# Building an antibody interface on 6-carboxy-5,6,7,8-tetrahydropterin synthase

The target is 6-carboxy-5,6,7,8-tetrahydropterin synthase from Pseudomonadota.

Target sequence: MGGSDDGFEFICTRRIEFDAAHRILNHESKCKMLHGHRYALEASFTAKKLDDLGRVIDFGTIREVLGSWVEEHLDHNTILSIKDKKLGGKISSETGQKIYYLKENPTAENIANHLLKEICPKLFAKKNVKCVAIKLYETPNCYVETK

Starting antibody Fv, heavy then light chain: VH: DVQLQESGPSLVKPSQTLSLTCSVTGDSMTPAVLSWIRKFPGNRLEYMGFVDIVFPPKYNPSLKSRISITRDTSKNQYYLDLNSVTTEDTATYYCANSMLRYWGQGTLVTVSA VL: DIVLTQSPATLSVTPGNSVSLSCRASQSISSNLHWYQQKSHESPRLLIKYASTSMSGIPSRFSGSGSGTDFTLSINSVETEDFGMYFCQQSFSYPRTFGGGTKLEIK

In silico complex, binder last:
Amino acid sequence: MGGSDDGFEFICTRRIEFDAAHRILNHESKCKMLHGHRYALEASFTAKKLDDLGRVIDFGTIREVLGSWVEEHLDHNTILSIKDKKLGGKISSETGQKIYYLKENPTAENIANHLLKEICPKLFAKKNVKCVAIKLYETPNCYVETK
Amino acid sequence: DVQLQESGPSLVKPSQTLSLTCSVTGDSMTPAVLSWIRKFPGNRLEYMGFVDIVFPPKYNPSLKSRISITRDTSKNQYYLDLNSVTTEDTATYYCANSMLRYWGQGTLVTVSA
Amino acid sequence: DIVLTQSPATLSVTPGNSVSLSCRASQSISSNLHWYQQKSHESPRLLIKYASTSMSGIPSRFSGSGSGTDFTLSINSVETEDFGMYFCQQSFSYPRTFGGGTKLEIK
């Protein structure tokens, strides 16, 4: 019995949009230029049991917890690798704007994985839910998904 | 659904530390980002800094090493400490969530000998 | 720090008339400008985020516009509950800063 459960599992998904600039620090990448996207983030959650109202989690709670974190840290911001601090420092010193540094190159894959593995577990640690997937759209038709 | 409420002393003497608590109530909500803002006599607002669940706090440079913002997630409480206060620190102190959407009621702190 | 200059400092209006409140930034902040209302003995209430996006539950008579350095909050057909202080706030650079406020009062 490999921990398989009842075959009915509810997944609760919330869409959050934000605007951010980024670049990919890579020897062979044409994405070395700073550019922006209107990102759409879809975060999916499950729980071992439903709450007292029969929900995985209140959708408003996802908006207030994850949405507010995204608004503070990612929205209208520039996402750079921590190895790209020379550029980030120049931007901050010239304009005063915020920079969000990521341990990896800020590809859609790495941003999505960062949200799934590092951010959401901390944000929802006391909510009795688990974030099980992140879809991150760089354009309306193109996304990555991590689980 | 989130309610924020500031508490602490209303009178603090110069050179002492001002210490305030922000208590969060509501249906299992923990603010991801909690900010402190103060309003001086004359209606000037100053953003003091924030703490979030993930990262260390970030402070207004004007407050330098005088300020500390901390949290205790087990109590749903957030704390503001402001060291070495002067009469110029007299203000109404607010806690608020990210984007400053939900604010506490505010608590007036007077710094006076 | 980015300085936000609000004008006028006081705006007297008869209910039913329309007004515009100005906020000017000391440098471009793109659309990173937010508007708050604070009535007597109340906490600030967020009305408009990112220059023009109305918050849920805000009456449609409130609207925001502008980008760069010049921003406007418009109130069409002012009602008696609208009187109070109005603040702008920027989130473009750290620290966040507020304007000095505009007092909207009955004429």

The structures here are computed, not measured, and so is every effect on binding, which is read from how well a predicted interface scores. Binder residues carry the prefix H: or L:, counted sequentially along each chain; residues without a prefix belong to the target.

## The CDR-H2 aromatic and its surroundings

The first variant combines H:F55G + H:R101K + L:M55L. In the starting design, H:F55 in CDR-H2 packs against W69, H73 and Y100. H:R101 in CDR-H3 forms a salt bridge with E64, though it also sits near the like-charged R63. L:M55 in CDR-L2 has no lasting target contact. The thing to know about this trio is that it is predicted to weaken the interaction with the target greatly. None of the three new residues can be placed with confidence, so their contacts cannot be read. Glycine has no side chain to replace the phenylalanine ring, which may explain part of the loss, but the substitutions are not separated. The starting design remains the reference.

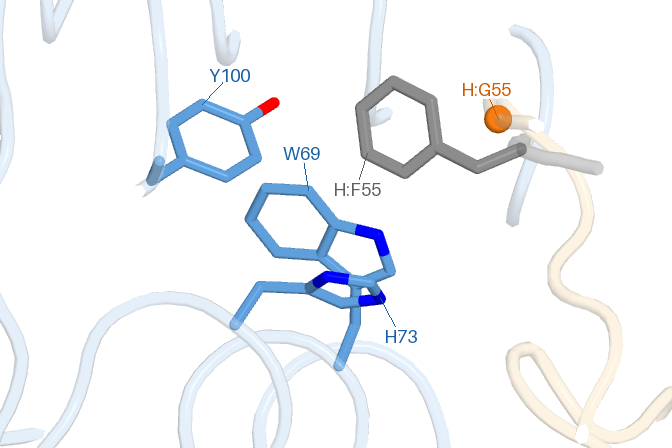
Close-up of H:F55G with target residues W69, H73 and Y100; the old side chain is gray, the new one orange and the target blue. Here and below, any dashes link polar atoms that lie close in one sampled model; some don't hold up in repeat predictions, and the text doesn't count them.

## Light-chain loops near H76 and G96

The next variant is L:S31N + L:Y50F. L:S31 in CDR-L1 makes no lasting contact, while L:Y50 in CDR-L2 hydrogen-bonds to D75 and packs against D75 and H76. Judged against the reference, the pair confers improved predicted binding to the target. L:N31 now lightly touches H76, and L:F50 keeps its packing on H76 but gives up D75. One inference is that a purely hydrophobic ring suits the H76 contact well enough to make up for the lost hydrogen bond. Both substitutions carry forward.

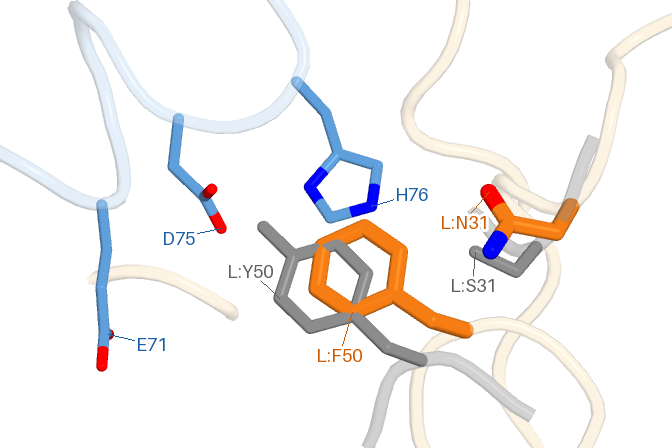
Close-up of L:Y50F and L:S31N with target residues E71, D75 and H76.

H:M29G + L:S93A comes next. H:M29 in CDR-H1 only grazes K127, and L:S93 in CDR-L3 packs against G96. When the two are introduced, the complex with the target is predicted to be tighter. H:G29 lightly touches T61, L:A93 still packs against G96, and L:N32 now packs against H76. The serine hydroxyl had no hydrogen bond to lose, so the small, nonpolar alanine probably fits this spot at little cost. Both substitutions join the reference.

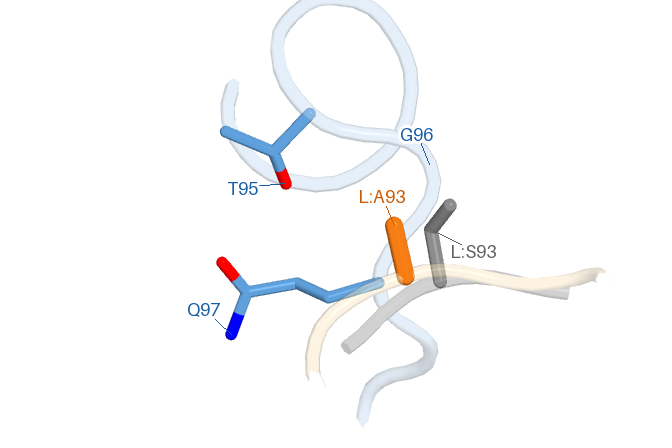
Close-up of L:S93A with target residues T95, G96 and Q97.

## CDR-H3 at S68

H:T30P + H:S98A tests two heavy-chain loops. H:T30 in CDR-H1 makes slight contact with V65 and K127. H:S98 in CDR-H3 packs against S68 and hydrogen-bonds to its backbone. Note: the pair is expected to leave the complex with the target about unchanged. H:P30 keeps the same light contacts, and H:A98 keeps the packing but loses the hydrogen bond. That bond may therefore contribute little here, unless the proline offsets its loss. The reference stands.

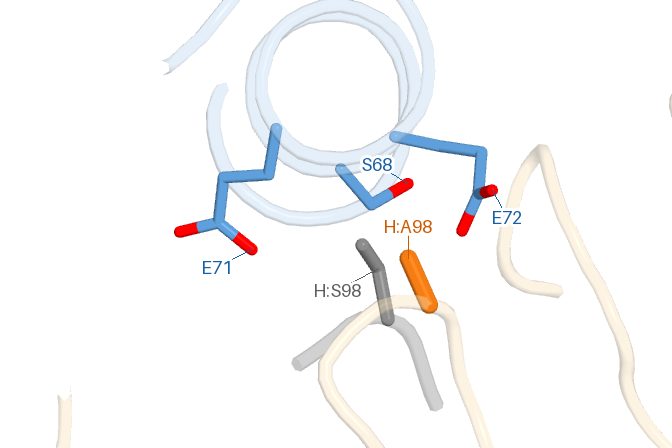
Close-up of H:S98A with target residues S68, E71 and E72.

H:S98A returns, now with L:N32Q in CDR-L1, where L:N32 packs against H76. The thing to know about this pairing is that it is predicted to weaken the interaction with the target. H:A98 again retains only its packing on S68, while L:Q32 packs against H76 and adds a hydrogen bond to its backbone. The contacts do not settle which change is at fault, and an added hydrogen bond evidently does not guarantee a better prediction. The reference is kept.

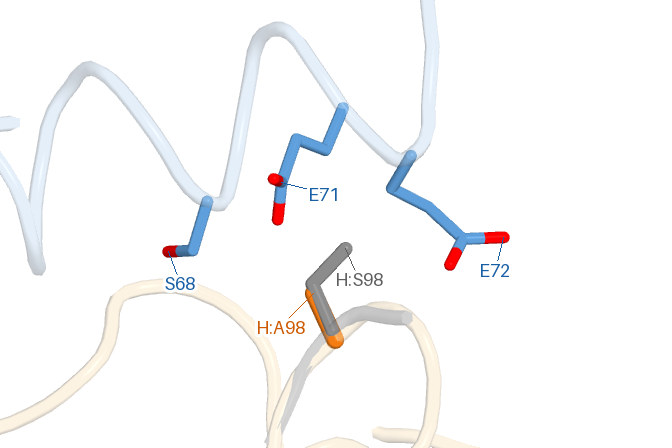
Close-up of H:S98A, here paired with L:N32Q, with target residues S68, E71 and E72.

## CDR-L3 between E72 and K98

The next variant is H:T30H + L:Y94L. H:T30 still has only its light contacts with V65 and K127, and L:Y94 in CDR-L3 shares a backbone-to-backbone hydrogen bond with G96. Judged against the reference, the pair confers diminished predicted binding. H:H30 packs against K127, but L:L94 merely grazes G96 and K98. H:F50 also loses E72 and H73, and L:N32 loses H76. The lost contacts fit the weaker prediction, though neither substitution can be singled out. Neither is kept.

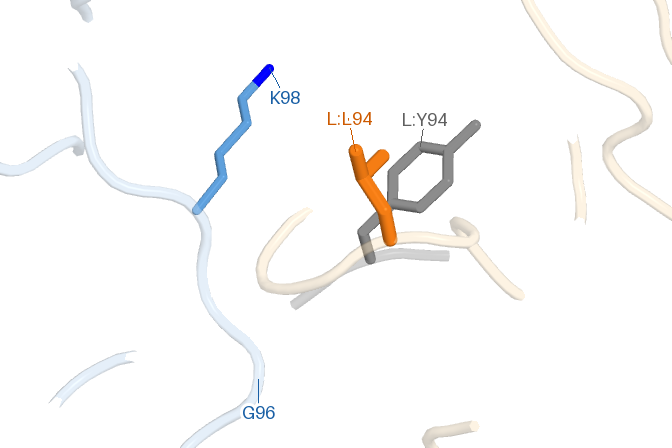
Close-up of L:Y94L with target residues G96 and K98.

H:I53L + L:N32Q changes CDR-H2 and CDR-L1. H:I53 packs against L123, and L:N32 against H76. When both are introduced, the complex with the target is predicted to be essentially no different. H:L53 still packs against L123, as expected when one aliphatic side chain replaces another of the same size. L:Q32 again packs against H76 and hydrogen-bonds to its backbone. The reference does not change.

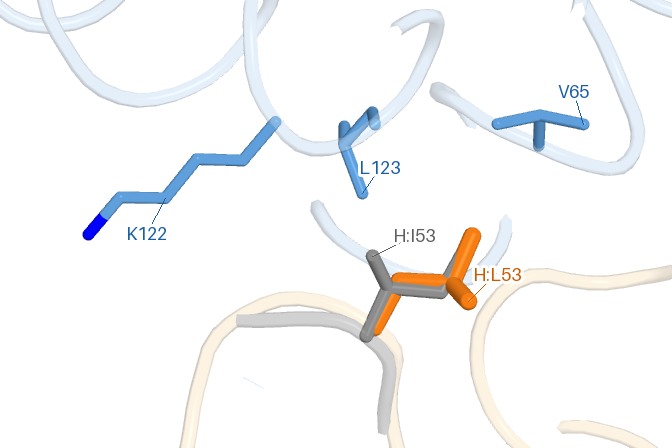
Close-up of H:I53L with target residues V65, K122 and L123.

H:S98A + L:Y94R revisits two positions, with H:S98 bonded to the S68 backbone and L:Y94 to that of G96. Note: this variant is expected to leave the complex with the target about as it was. L:R94 forms a salt bridge with E72 and packs against K98, whose like charge is close by. Attraction to one residue and repulsion from the other may partly cancel. Neither substitution carries forward.

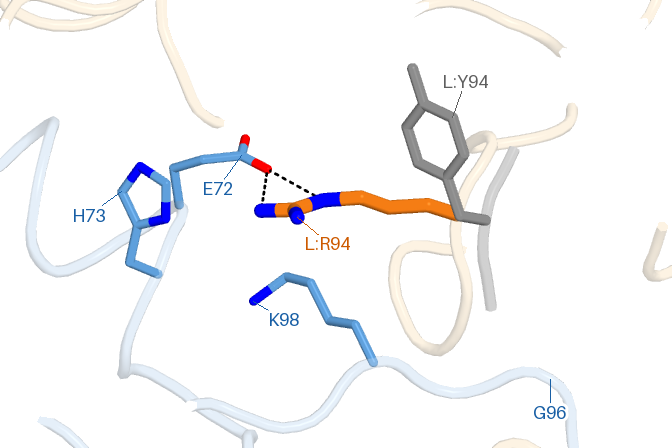
Close-up of L:Y94R with target residues E72, H73, G96 and K98.

## Aromatic contacts at H:55 and L:92

H:F55L + L:N31P + L:F92L changes two phenylalanines and a CDR-L1 residue. H:F55 packs against W69, H73 and Y100; L:F92 in CDR-L3 packs against T95 and Q97; L:N31 lightly touches H76. The thing to know about this trio is that it is predicted to weaken the interaction with the target. H:L55 loses Y100 and L:L92 loses T95, while L:P31 packs against H76. H:D52 gains a hydrogen bond to W69, but H:F50 loses E72 and H:V54 loses W69. Leucine lacks an aromatic ring, a plausible shortfall at both phenylalanine sites. The reference holds.

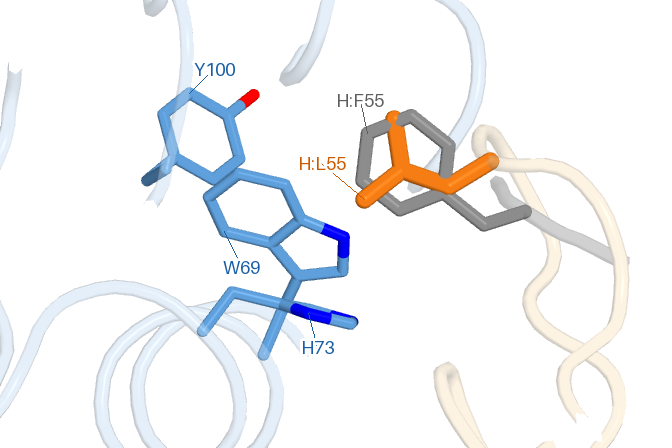
Close-up of H:F55L with target residues W69, H73 and Y100.

## The rim and the CDR-H1 backbone

H:Y102N + L:Q27L alters two residues with slight contacts: H:Y102 in CDR-H3 with E64, and L:Q27 in CDR-L1 with T95. Judged against the reference, the pair confers no clear change in predicted binding. H:N102 loses its lasting contact, while L:L27 still lightly touches T95. Such small contacts probably leave little to lose. The reference stays.

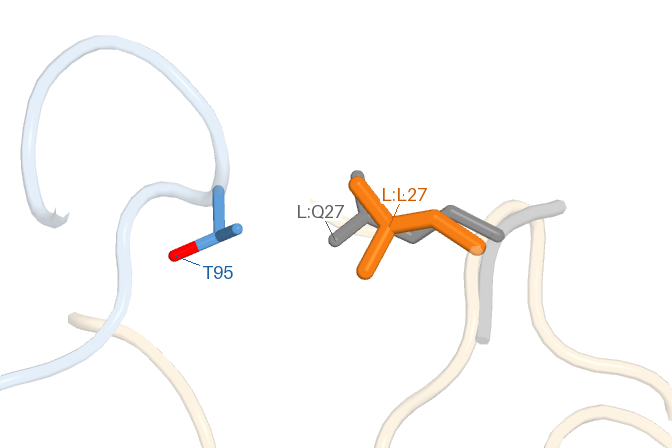
Close-up of L:Q27L with target residue T95.

H:S28P + L:Y94F follows. H:S28 in CDR-H1 packs against G60 and hydrogen-bonds to T61 through its own backbone, while L:Y94 has its backbone bond with G96. When the pair is introduced, the complex with the target is predicted to be weaker. H:P28 packs against T61 and E64 without the hydrogen bonds, and H:F50 loses E72 and H73. L:F94 keeps the G96 bond. Proline's limited capacity for backbone hydrogen bonding is a likely factor. Neither change is adopted.

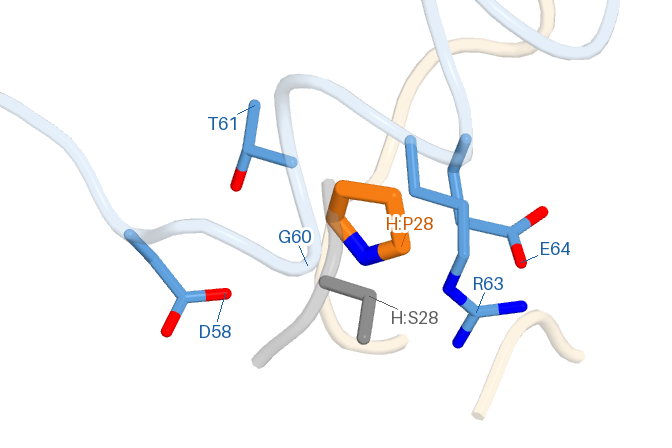
Close-up of H:S28P with target residues D58, G60, T61, R63 and E64.

H:A32P + L:F92Y also puts a proline in CDR-H1. H:A32 packs against V65 and W69 and makes backbone hydrogen bonds to E64 and S68; L:F92 packs against T95 and Q97. Note: this pair is expected to weaken the complex with the target. H:P32 packs against V65, S68 and W69 but loses both hydrogen bonds, which again fits proline's chemistry. L:Y92 keeps its packing and adds hydrogen bonds to Q97 and K98, and L:K49 gains a salt bridge with E71. Those gains do not rescue the prediction, and the reference remains.

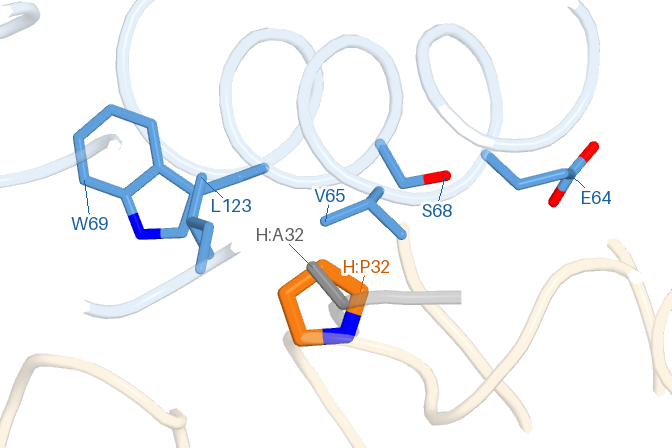
Close-up of H:A32P with target residues E64, V65, S68, W69 and L123.

## CDR-H1, CDR-H2 and CDR-L3 together

H:T30P + H:I53L + L:Y94R brings together three substitutions already seen in other pairings. The residues they replace touch V65 and K127 lightly, pack against L123, and bond to the G96 backbone. The thing to know about this trio is that it is predicted to strengthen the interaction with the target. H:P30 adds a light touch on E64, H:L53 keeps L123, and L:R94 forms its salt bridge with E72 beside K98. Elsewhere, H:S28 bonds to D58, H:G29 to T61 through its backbone, and H:S98 to E71, while H:A32 loses W69. The added polar contacts may explain the gain, but no single substitution earns the credit. All three carry forward.

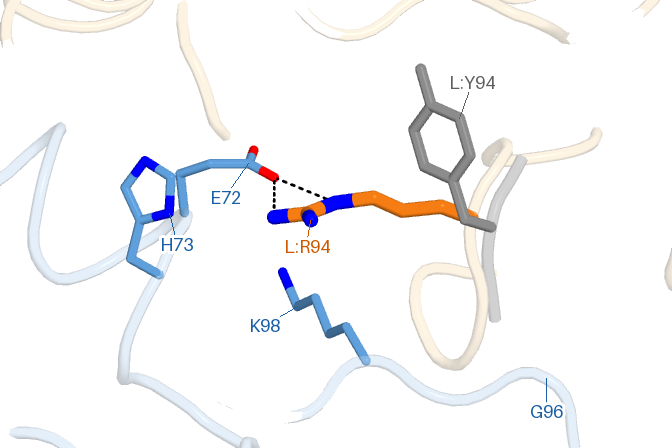
Close-up of L:Y94R, here with H:T30P and H:I53L, with target residues E72, H73, G96 and K98.

H:S98G + L:F50H + L:F92M is tried on this new reference. H:S98 now bonds to E71 as well as to the S68 backbone, L:F50 packs against H76, and L:F92 packs against T95 and Q97. Judged against the reference, the trio confers diminished predicted binding. H:G98 only grazes E72, L:H50 packs against and hydrogen-bonds to H76, and L:M92 keeps only T95. New contacts to E64 appear, but H:R101 loses its salt bridge with E71, and the H:S28 and H:G29 hydrogen bonds go too. Glycine has no side chain to replace serine's bonds, a likely part of the loss. The reference is unchanged.

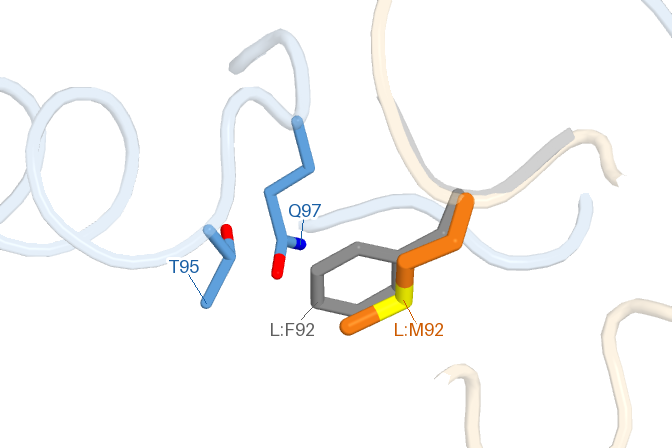
Close-up of L:F92M with target residues T95 and Q97.

H:P30A + H:S98A + L:F50Y starts from the same contacts, with H:P30 lightly touching E64, V65 and K127. When the three are introduced, the complex with the target is predicted to be weaker. H:A30 loses K127, and H:A98 keeps only its packing on S68. L:Y50 packs against H76 and hydrogen-bonds to D75 and H76. H:S28 swaps its D58 bond for a backbone bond to T61, and H:G29 loses its own. Alanine cannot make the serine's side-chain bonds, which may contribute, but the effects are not separated. None is kept.

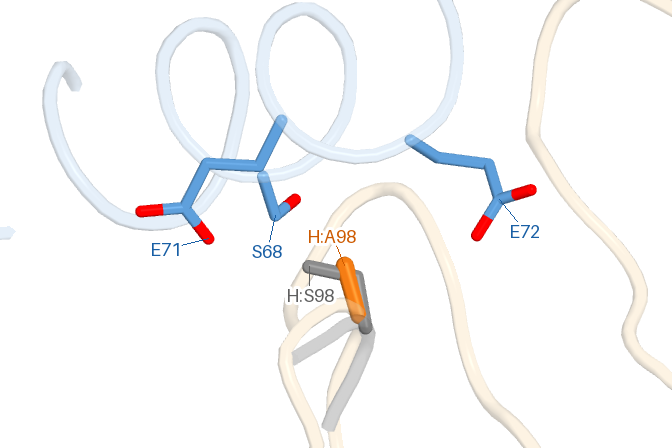
Close-up of H:S98A, here with H:P30A and L:F50Y, with target residues S68, E71 and E72.

## The assembled interface

The overall best design carries H:M29G, H:T30P, H:I53L, L:S31N, L:Y50F, L:S93A and L:Y94R. It is predicted to bind far better than the starting design.

Best design, heavy then light chain: VH: DVQLQESGPSLVKPSQTLSLTCSVTGDSGPPAVLSWIRKFPGNRLEYMGFVDLVFPPKYNPSLKSRISITRDTSKNQYYLDLNSVTTEDTATYYCANSMLRYWGQGTLVTVSA VL: DIVLTQSPATLSVTPGNSVSLSCRASQSISNNLHWYQQKSHESPRLLIKFASTSMSGIPSRFSGSGSGTDFTLSINSVETEDFGMYFCQQSFARPRTFGGGTKLEIK

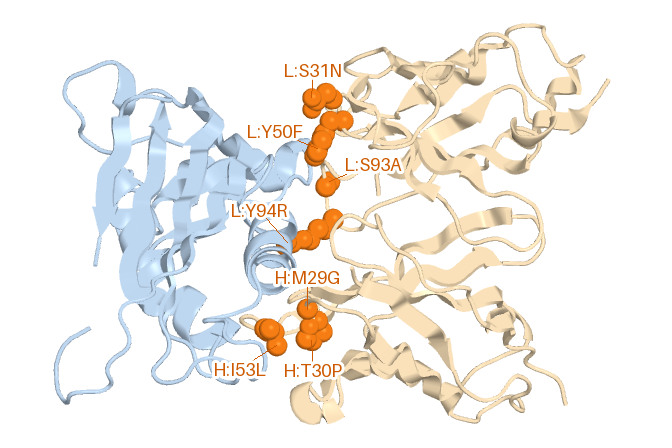
The whole complex, with the target in pale blue, the binder in pale orange and the side chains that differ from the start as orange spheres.

## What this target wants from a binder

The predictions favor aromatic rings at H:55, against W69, H73 and Y100, and at L:92, against T95 and Q97. Every replacement tried at either site belongs to a weaker variant, though always alongside other changes. At L:50, phenylalanine against H76 is favored over tyrosine or histidine, despite their extra hydrogen bonds. At H:53, leucine and isoleucine both serve against L123.

Acidic E71 and E72 suit positive partners: H:R101 and L:R94 in the best design, along with L:R96, which is never varied. L:R94 appears in one unchanged and one improved variant, so its salt bridge is helpful at most in context. Small residues suit L:93 beside G96.

In CDR-H1, the predictions advise against proline at H:28 and H:32, where backbone hydrogen bonds are at stake, yet proline is tolerated at H:30. Serine at H:98 is the safer choice: alanine is neutral in two pairings and weaker in two other variants, and glycine appears only in a weaker one. L:Q27 and H:Y102 look more forgiving. Across the interface, one new hydrogen bond is a poor reason to give up established packing.